Client: How does a binder grip a site where oily methionines and phenylalanines lie beside acidic side chains that prefer water? The target is a pterin-binding domain-containing protein from Nitrospinota, and the binder is a nanobody.

Target: MKAGAKIINDITGFQKFPEMADVISMFGAGVVLMHMQGSPVNMQKNPSYKNVVQEVKEFLEKSINISKGAGILSDQIAIDPGIGFGKNQKHNLEILNKLEMFIELGKPILIGVSRKSLLETY

Starting nanobody: QVQLVESGGGLVQAGGSLRLSCVVSGSDIEGKIMGWYRQAPGKQRELVAAIADERNANYVDSVKGRFTISKDNAKKTVYLQMNSLKPEDTADYFCNLLQIGPYPFSVWGQGTQVTVSS

Consultant: It has to cover the oily groups while leaving the charges solvated or paired. All structures and binding outcomes here come from computation, not experiment. Numbering runs sequentially along each chain, without an antibody scheme. Initially, the binder's framework and CDR loops cover a target helix bearing E19, M20, D22, V23, M26 and F27, while CDR3 also reaches target loop residues F17 and P40.

Client: Each trial modifies the parent sequence, the best binder so far. Will N to A at position 58, Y to W at position 59 and S to F at position 106 strengthen engagement?

Consultant: No, predicted engagement is far weaker, with no reliable pose. In the parent, CDR2's N58 lies against target M26 and F27, and Y59 grazes M26. CDR3's S106 hydrogen-bonds to target E19, which phenylalanine's side chain cannot do.

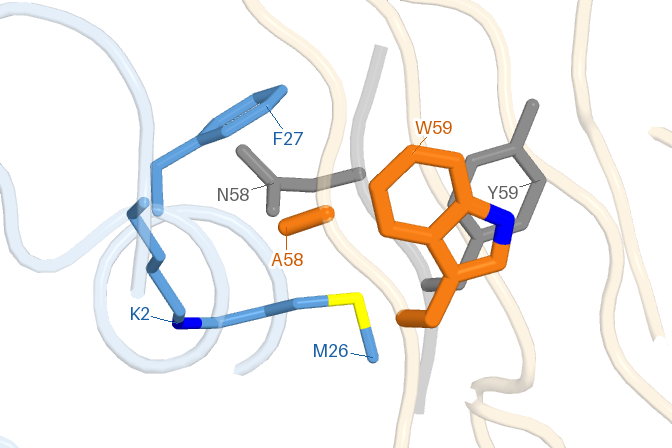
N to A at position 58 and Y to W at position 59 near target M26 and F27, with old side chains gray, new ones orange and target residues blue. Each close-up shows one of several predicted models, with close polar atoms joined by dashes; the discussion ignores those that don't recur across predictions.

Client: Would N to W at position 58, P to L at position 104 and F to V at position 105 compromise the hold?

Consultant: Yes, severely, in the prediction, and no convincing complex emerges. CDR3's P104 rests on target F17, which F105 only brushes. Losing proline may loosen the loop, or tryptophan may crowd target M26 and F27.

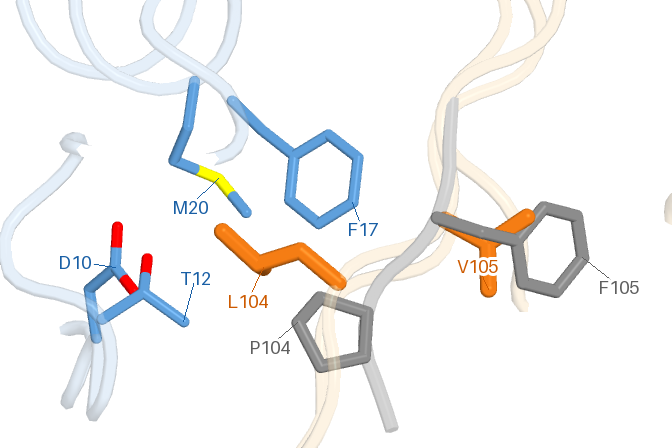
P to L at position 104 and F to V at position 105 near target F17, overlaid on the parent's pose.

Client: With A to V at position 50, N to I at position 56 and N to F at position 58, would the binder hold more firmly?

Consultant: No, it is expected to hold far less firmly, and its placement is uncertain. All three original CDR2 residues touch target F27. Oily replacements suit that ring chemically, but together they may be too bulky.

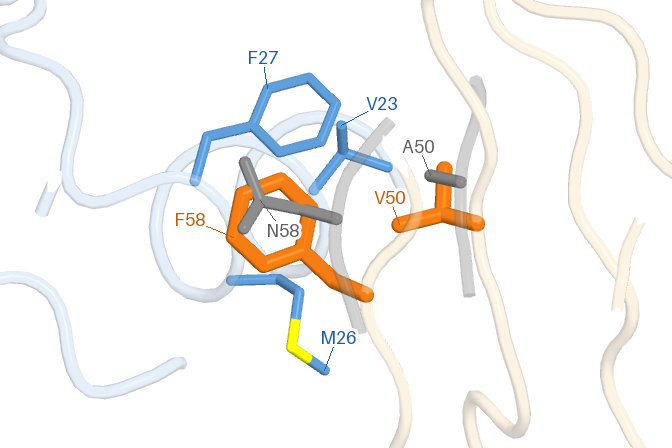
N to F at position 58 and A to V at position 50 near target V23, M26 and F27.

Client: Will A to T at position 57, P to I at position 102 and F to Y at position 105 strengthen engagement?

Consultant: No, predicted engagement is about the same, so the parent stays. CDR2's position 57 still only skims target F27. In CDR3, I102 and Y105 turn glancing contacts into packing on target I11 and F17 respectively, and binder N58 gains a hydrogen bond to target M26's backbone. The contacts don't explain the lack of benefit.

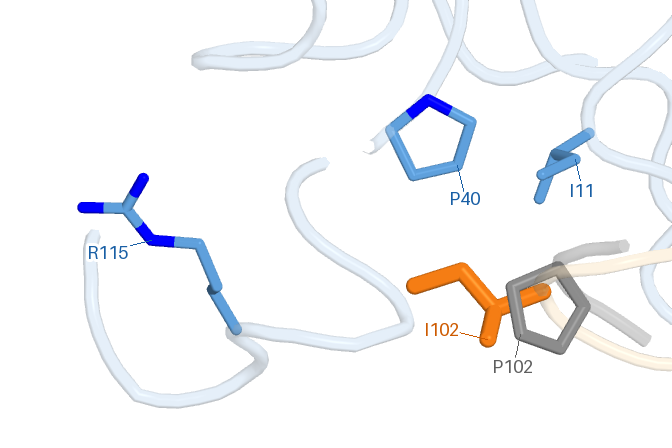
P to I at position 102 near target I11, P40 and R115.

Client: Would M to P at position 34, A to L at position 52 and Q to R at position 99 compromise the hold?

Consultant: Unlikely; the predicted hold tightens, and this becomes the parent sequence. In CDR2, A52 hardly reached target F27, whereas leucine lies against both that ring and target K6. Binder D53 now forms a salt bridge with K6, and N58 bonds to target M26's backbone. CDR1's P34 and CDR3's R99 have no lasting target contact, so leucine is the plausible contributor, though it isn't tested alone.

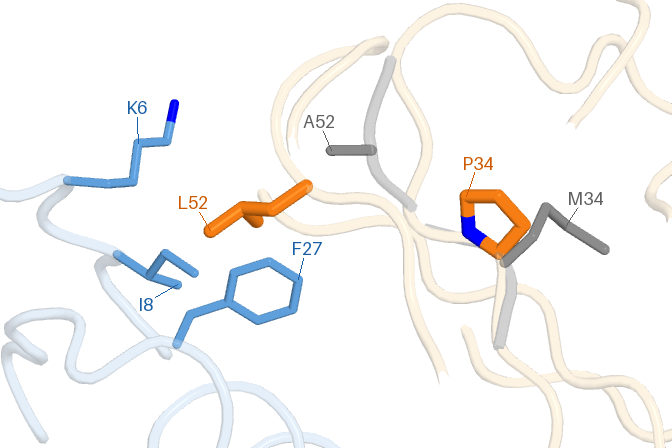
A to L at position 52 and M to P at position 34, with target K6, I8 and F27.

Client: With L to Y at position 52, N to Q at position 56 and G to S at position 101, would it hold more firmly?

Consultant: No, less firmly, by prediction. Tyrosine keeps target F27 but loses K6, against which binder D53 also stops packing. Q56 leaves F27, and CDR3's S101 loses glycine's faint contact with target I11. The larger CDR2 side chains seem to fit less snugly.

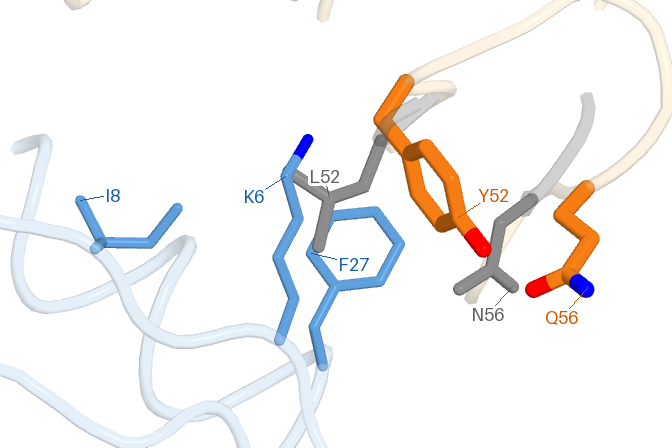
L to Y at position 52 and N to Q at position 56 near target K6 and F27.

Client: Will I to M at position 51, L to I at position 52 and L to D at position 98 strengthen engagement?

Consultant: No, computed engagement falls sharply, leaving no trustworthy pose. CDR2's I51 is marginal, but L52 spans target K6 and F27, and CDR3's L98 lies on target E19 and M20. Aspartate there could bury a negative charge beside another.

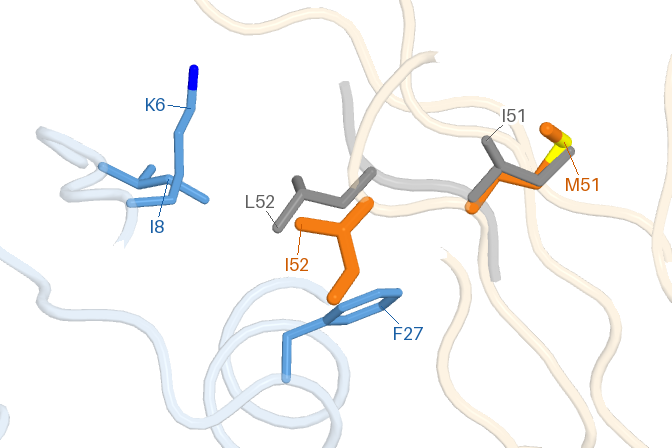
L to I at position 52 and I to M at position 51 near target K6 and F27, overlaid on the parent's pose.

Client: Would N to R at position 58, L to V at position 98 and P to R at position 102 compromise the hold?

Consultant: Yes, the modelled hold weakens. R58 still covers target M26 and F27 but lacks the backbone hydrogen bond. The shorter V98 keeps target M20 and loses E19. R102 brings positive charge near target K116, probably causing repulsion, and binder D53 loses its salt bridge.

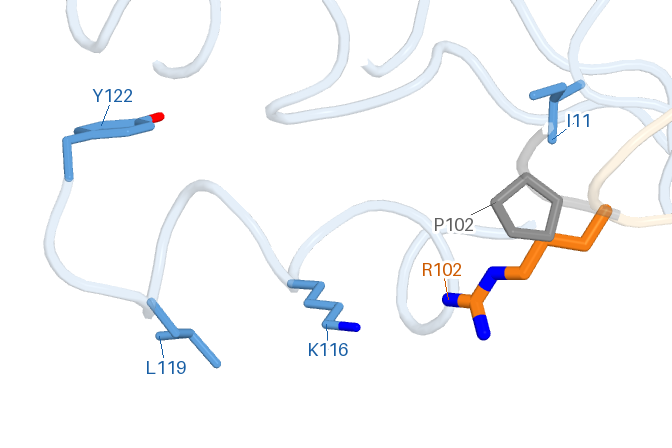
P to R at position 102 near target I11, K116 and L119.

Client: With L to I at position 52, N to P at position 58 and Y to F at position 59, would it hold more firmly?

Consultant: No, far less firmly, the prediction says. Isoleucine retains target F27 but misses K6, proline forfeits the bond to target M26's backbone, and position 59 remains peripheral. Binder I33 and A50 also lose target V23 and F27 respectively, suggesting a shifted fit along the helix.

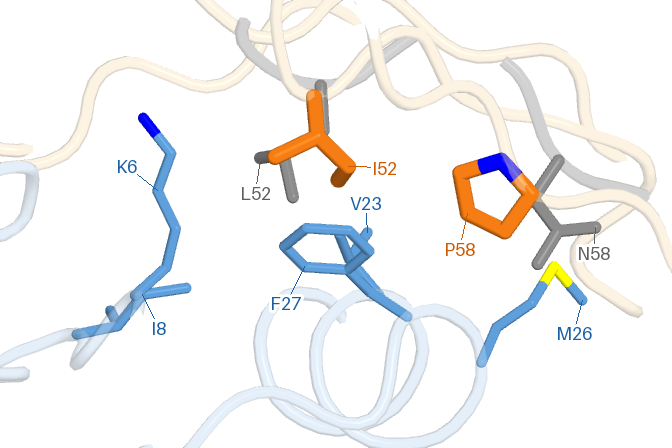
N to P at position 58 and L to I at position 52 near target K6, M26 and F27.

Client: Will A to T at position 57, I to T at position 100 and P to W at position 102 strengthen engagement?

Consultant: Yes, stronger engagement is predicted, and all three carry into the new parent sequence. T57 remains marginal, and CDR3's T100 preserves isoleucine's contacts with target I8 and M20. P102 only grazed target I11 and P40, while tryptophan reaches target F85. That aromatic packing may explain the gain, although the replacements arrive together.

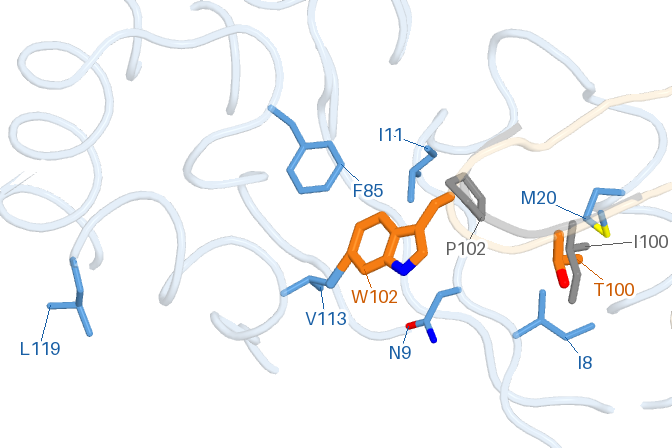
P to W at position 102 and I to T at position 100 near target I8, M20 and F85.

Client: Would T to A at position 57, T to F at position 100 and F to L at position 105 compromise the hold?

Consultant: Yes, badly, by prediction, with no dependable pose. Binder T57 and F105 contribute little contact. T100 sits against target I8 and M20, where isoleucine also fits but a phenyl ring may lack room.

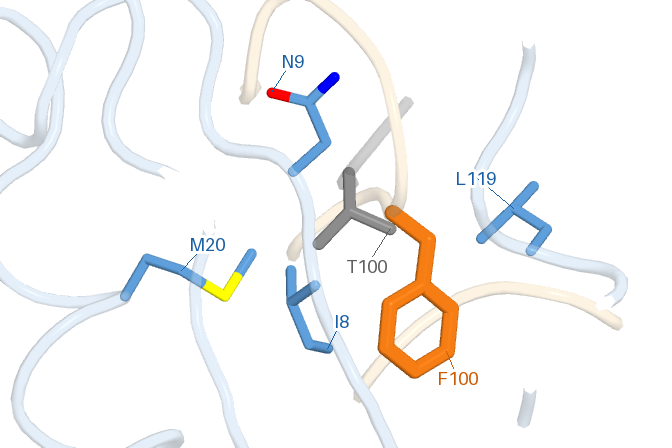
T to F at position 100 near target I8, N9 and M20.

Client: With I to V at position 33, T to S at position 57 and L to D at position 98, would it hold more firmly?

Consultant: No, the computed hold is much poorer, and the binder finds no clear placement. CDR1's I33 covers target M20 and V23, and L98 also covers M20. Shortening one and charging the other probably spoils this oily contact.

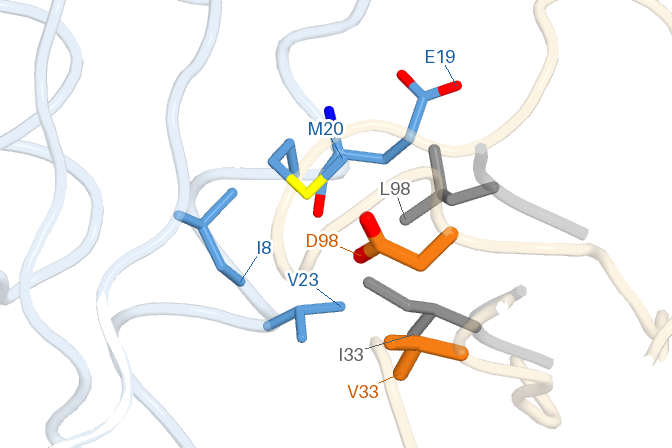
L to D at position 98 and I to V at position 33 near target M20 and V23, overlaid on the parent's pose.

Client: Will A to Y at position 50, Y to F at position 59 and S to N at position 106 strengthen engagement?

Consultant: No, expect much weaker engagement; the pose is unresolved. Binder A50 already touches target F27, so tyrosine may collide with it. Asparagine can donate hydrogen bonds, but perhaps not with the geometry S106 offers target E19.

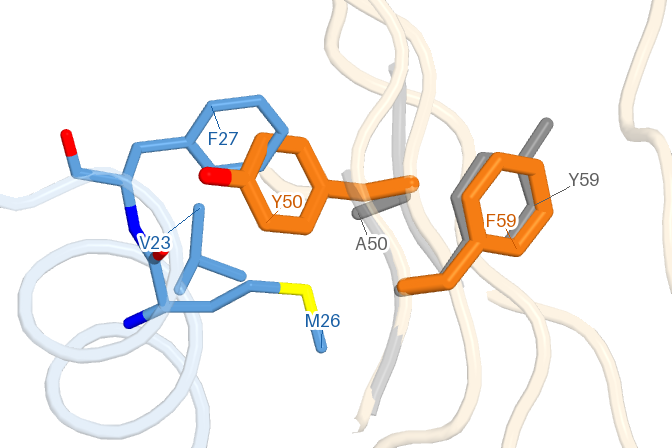
A to Y at position 50 and Y to F at position 59 near target M26 and F27, overlaid on the parent's pose.

Client: Would L to E at position 98, P to S at position 104 and F to W at position 105 compromise the hold?

Consultant: Yes, the predicted loss is large, with no credible complex. Glutamate would put charge against target M20, while serine gives up P104's rigid, nonpolar contact with target I11 and F17. Either could be responsible.

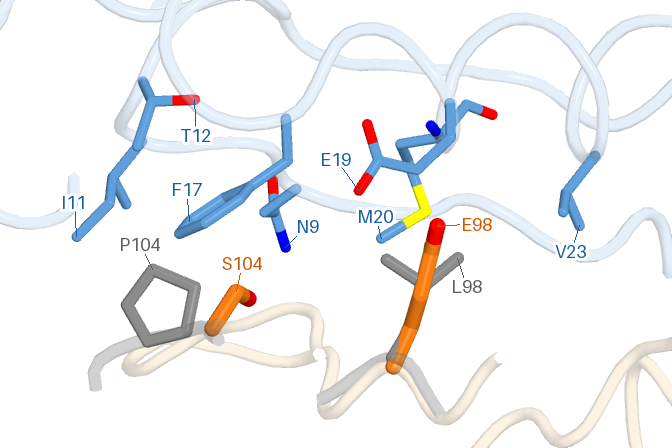
P to S at position 104 and L to E at position 98 near target I11, F17 and M20, overlaid on the parent's pose.

Client: With L to V at position 52, N to L at position 58 and Y to D at position 103, would it hold more firmly?

Consultant: No, far less firmly in the model, which yields no settled pose. Valine may fall short of target K6, leucine's side chain cannot hydrogen-bond to target M26, and aspartate removes the CDR3 ring resting on target P40.

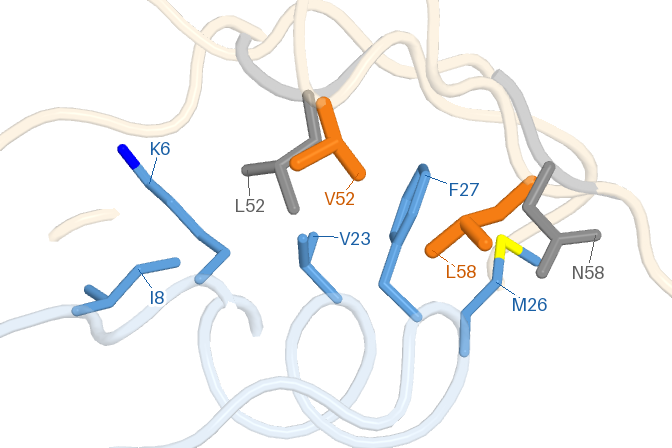
N to L at position 58 and L to V at position 52 near target K6, M26 and F27, overlaid on the parent's pose.

Client: Will L to D at position 98, Y to F at position 103 and S to I at position 106 strengthen engagement?

Consultant: No, predicted engagement drops steeply, without a reliable pose. F103 keeps a ring for target P40, but D98 again sets charge by target M20, and I106 lacks the hydroxyl that bonds to target E19.

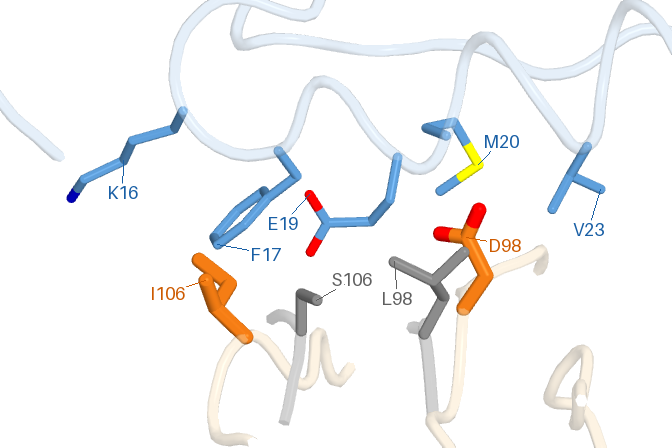
S to I at position 106 and L to D at position 98 near target F17, E19 and M20, overlaid on the parent's pose.

Client: Would L to D at position 52, T to F at position 100 and W to I at position 102 compromise the hold?

Consultant: Yes, greatly, by prediction, and no pose is convincing. Aspartate might pair with target K6 but suits F27 poorly. F100 may crowd target I8 and M20, and I102 may not reach target F85.

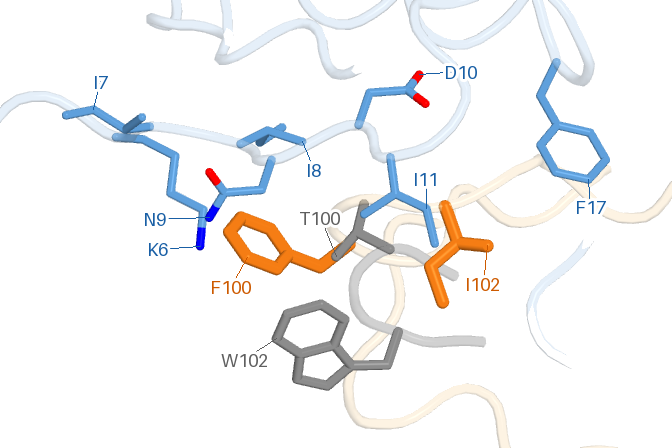
W to I at position 102 and T to F at position 100 near target I8, N9 and I11, overlaid on the parent's pose.

Client: With L to S at position 52, N to V at position 58 and P to V at position 104, would it hold more firmly?

Consultant: No, the expected hold is far weaker. S52 keeps target F27 but loses K6, and binder D53's salt bridge disappears. V58 packs without the backbone hydrogen bond, and V104 keeps target F17 but not I11. Retaining the aromatic contacts seems insufficient.

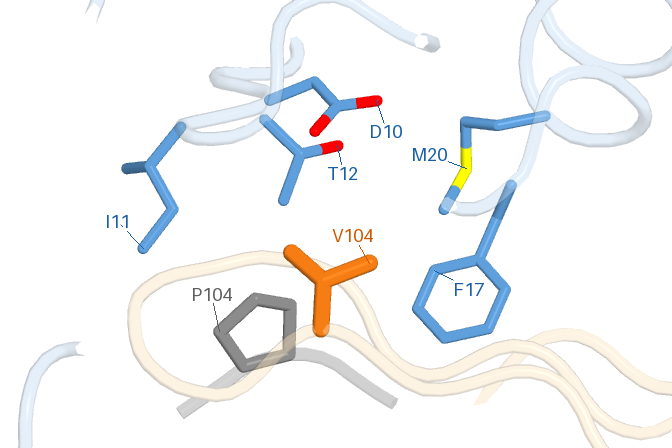
P to V at position 104 near target I11, T12 and F17.

Client: Will I to V at position 33, G to T at position 101 and P to R at position 104 strengthen engagement?

Consultant: No, predicted engagement is much weaker. R104 gains a salt bridge with target D10 and a hydrogen bond to target N9's backbone, and T101 meets target T121. However, target I11, M20, I8 and K6 slip from binder positions 104, 33, 100 and 52 respectively. CDR3 apparently shifts, and its new contacts don't compensate.

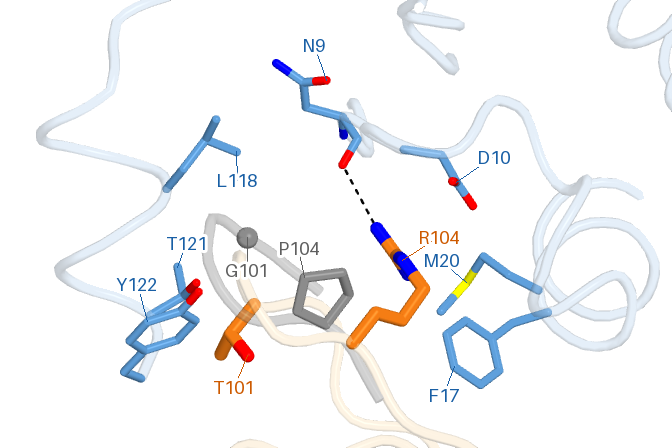
P to R at position 104 and G to T at position 101 near target N9, D10 and T121, among others.

Client: Which design is best overall?

Consultant: The one carrying P34, L52, T57, R99, T100 and W102. It is predicted to bind far better than the start, with moderate confidence in its interface.

Final sequence: QVQLVESGGGLVQAGGSLRLSCVVSGSDIEGKIPGWYRQAPGKQRELVAAILDERNTNYVDSVKGRFTISKDNAKKTVYLQMNSLKPEDTADYFCNLLRTGWYPFSVWGQGTQVTVSS

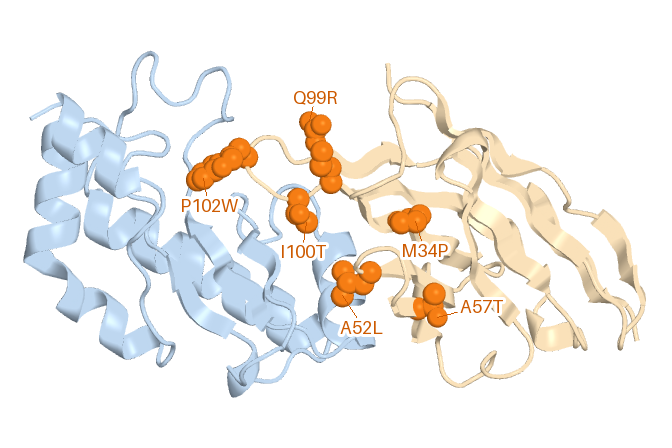
The final complex, target pale blue and binder pale orange, with side chains that differ from the start as orange spheres.

Client: What does this target want from a binder?

Consultant: The predictions favor close-fitting nonpolar cover for its helix: binder I33 and L98 on M20, framework L47 on V23 and M26, and small A50 with L52 on F27. They favor polar partners around that patch: binder D53 for target K6, N58 for M26's backbone, and S106 and framework W108 for E19. In CDR3, they favor compact T100 against target I8 and M20, W102 on F85, Y103 on P40, and P104 on I11 and F17.

Since replacements come in groups, individual effects remain inferences. Still, the predictions argue against acids at position 98, arginine at 102, large rings at 50 or 100, and giving up L52, N58, P104 or S106.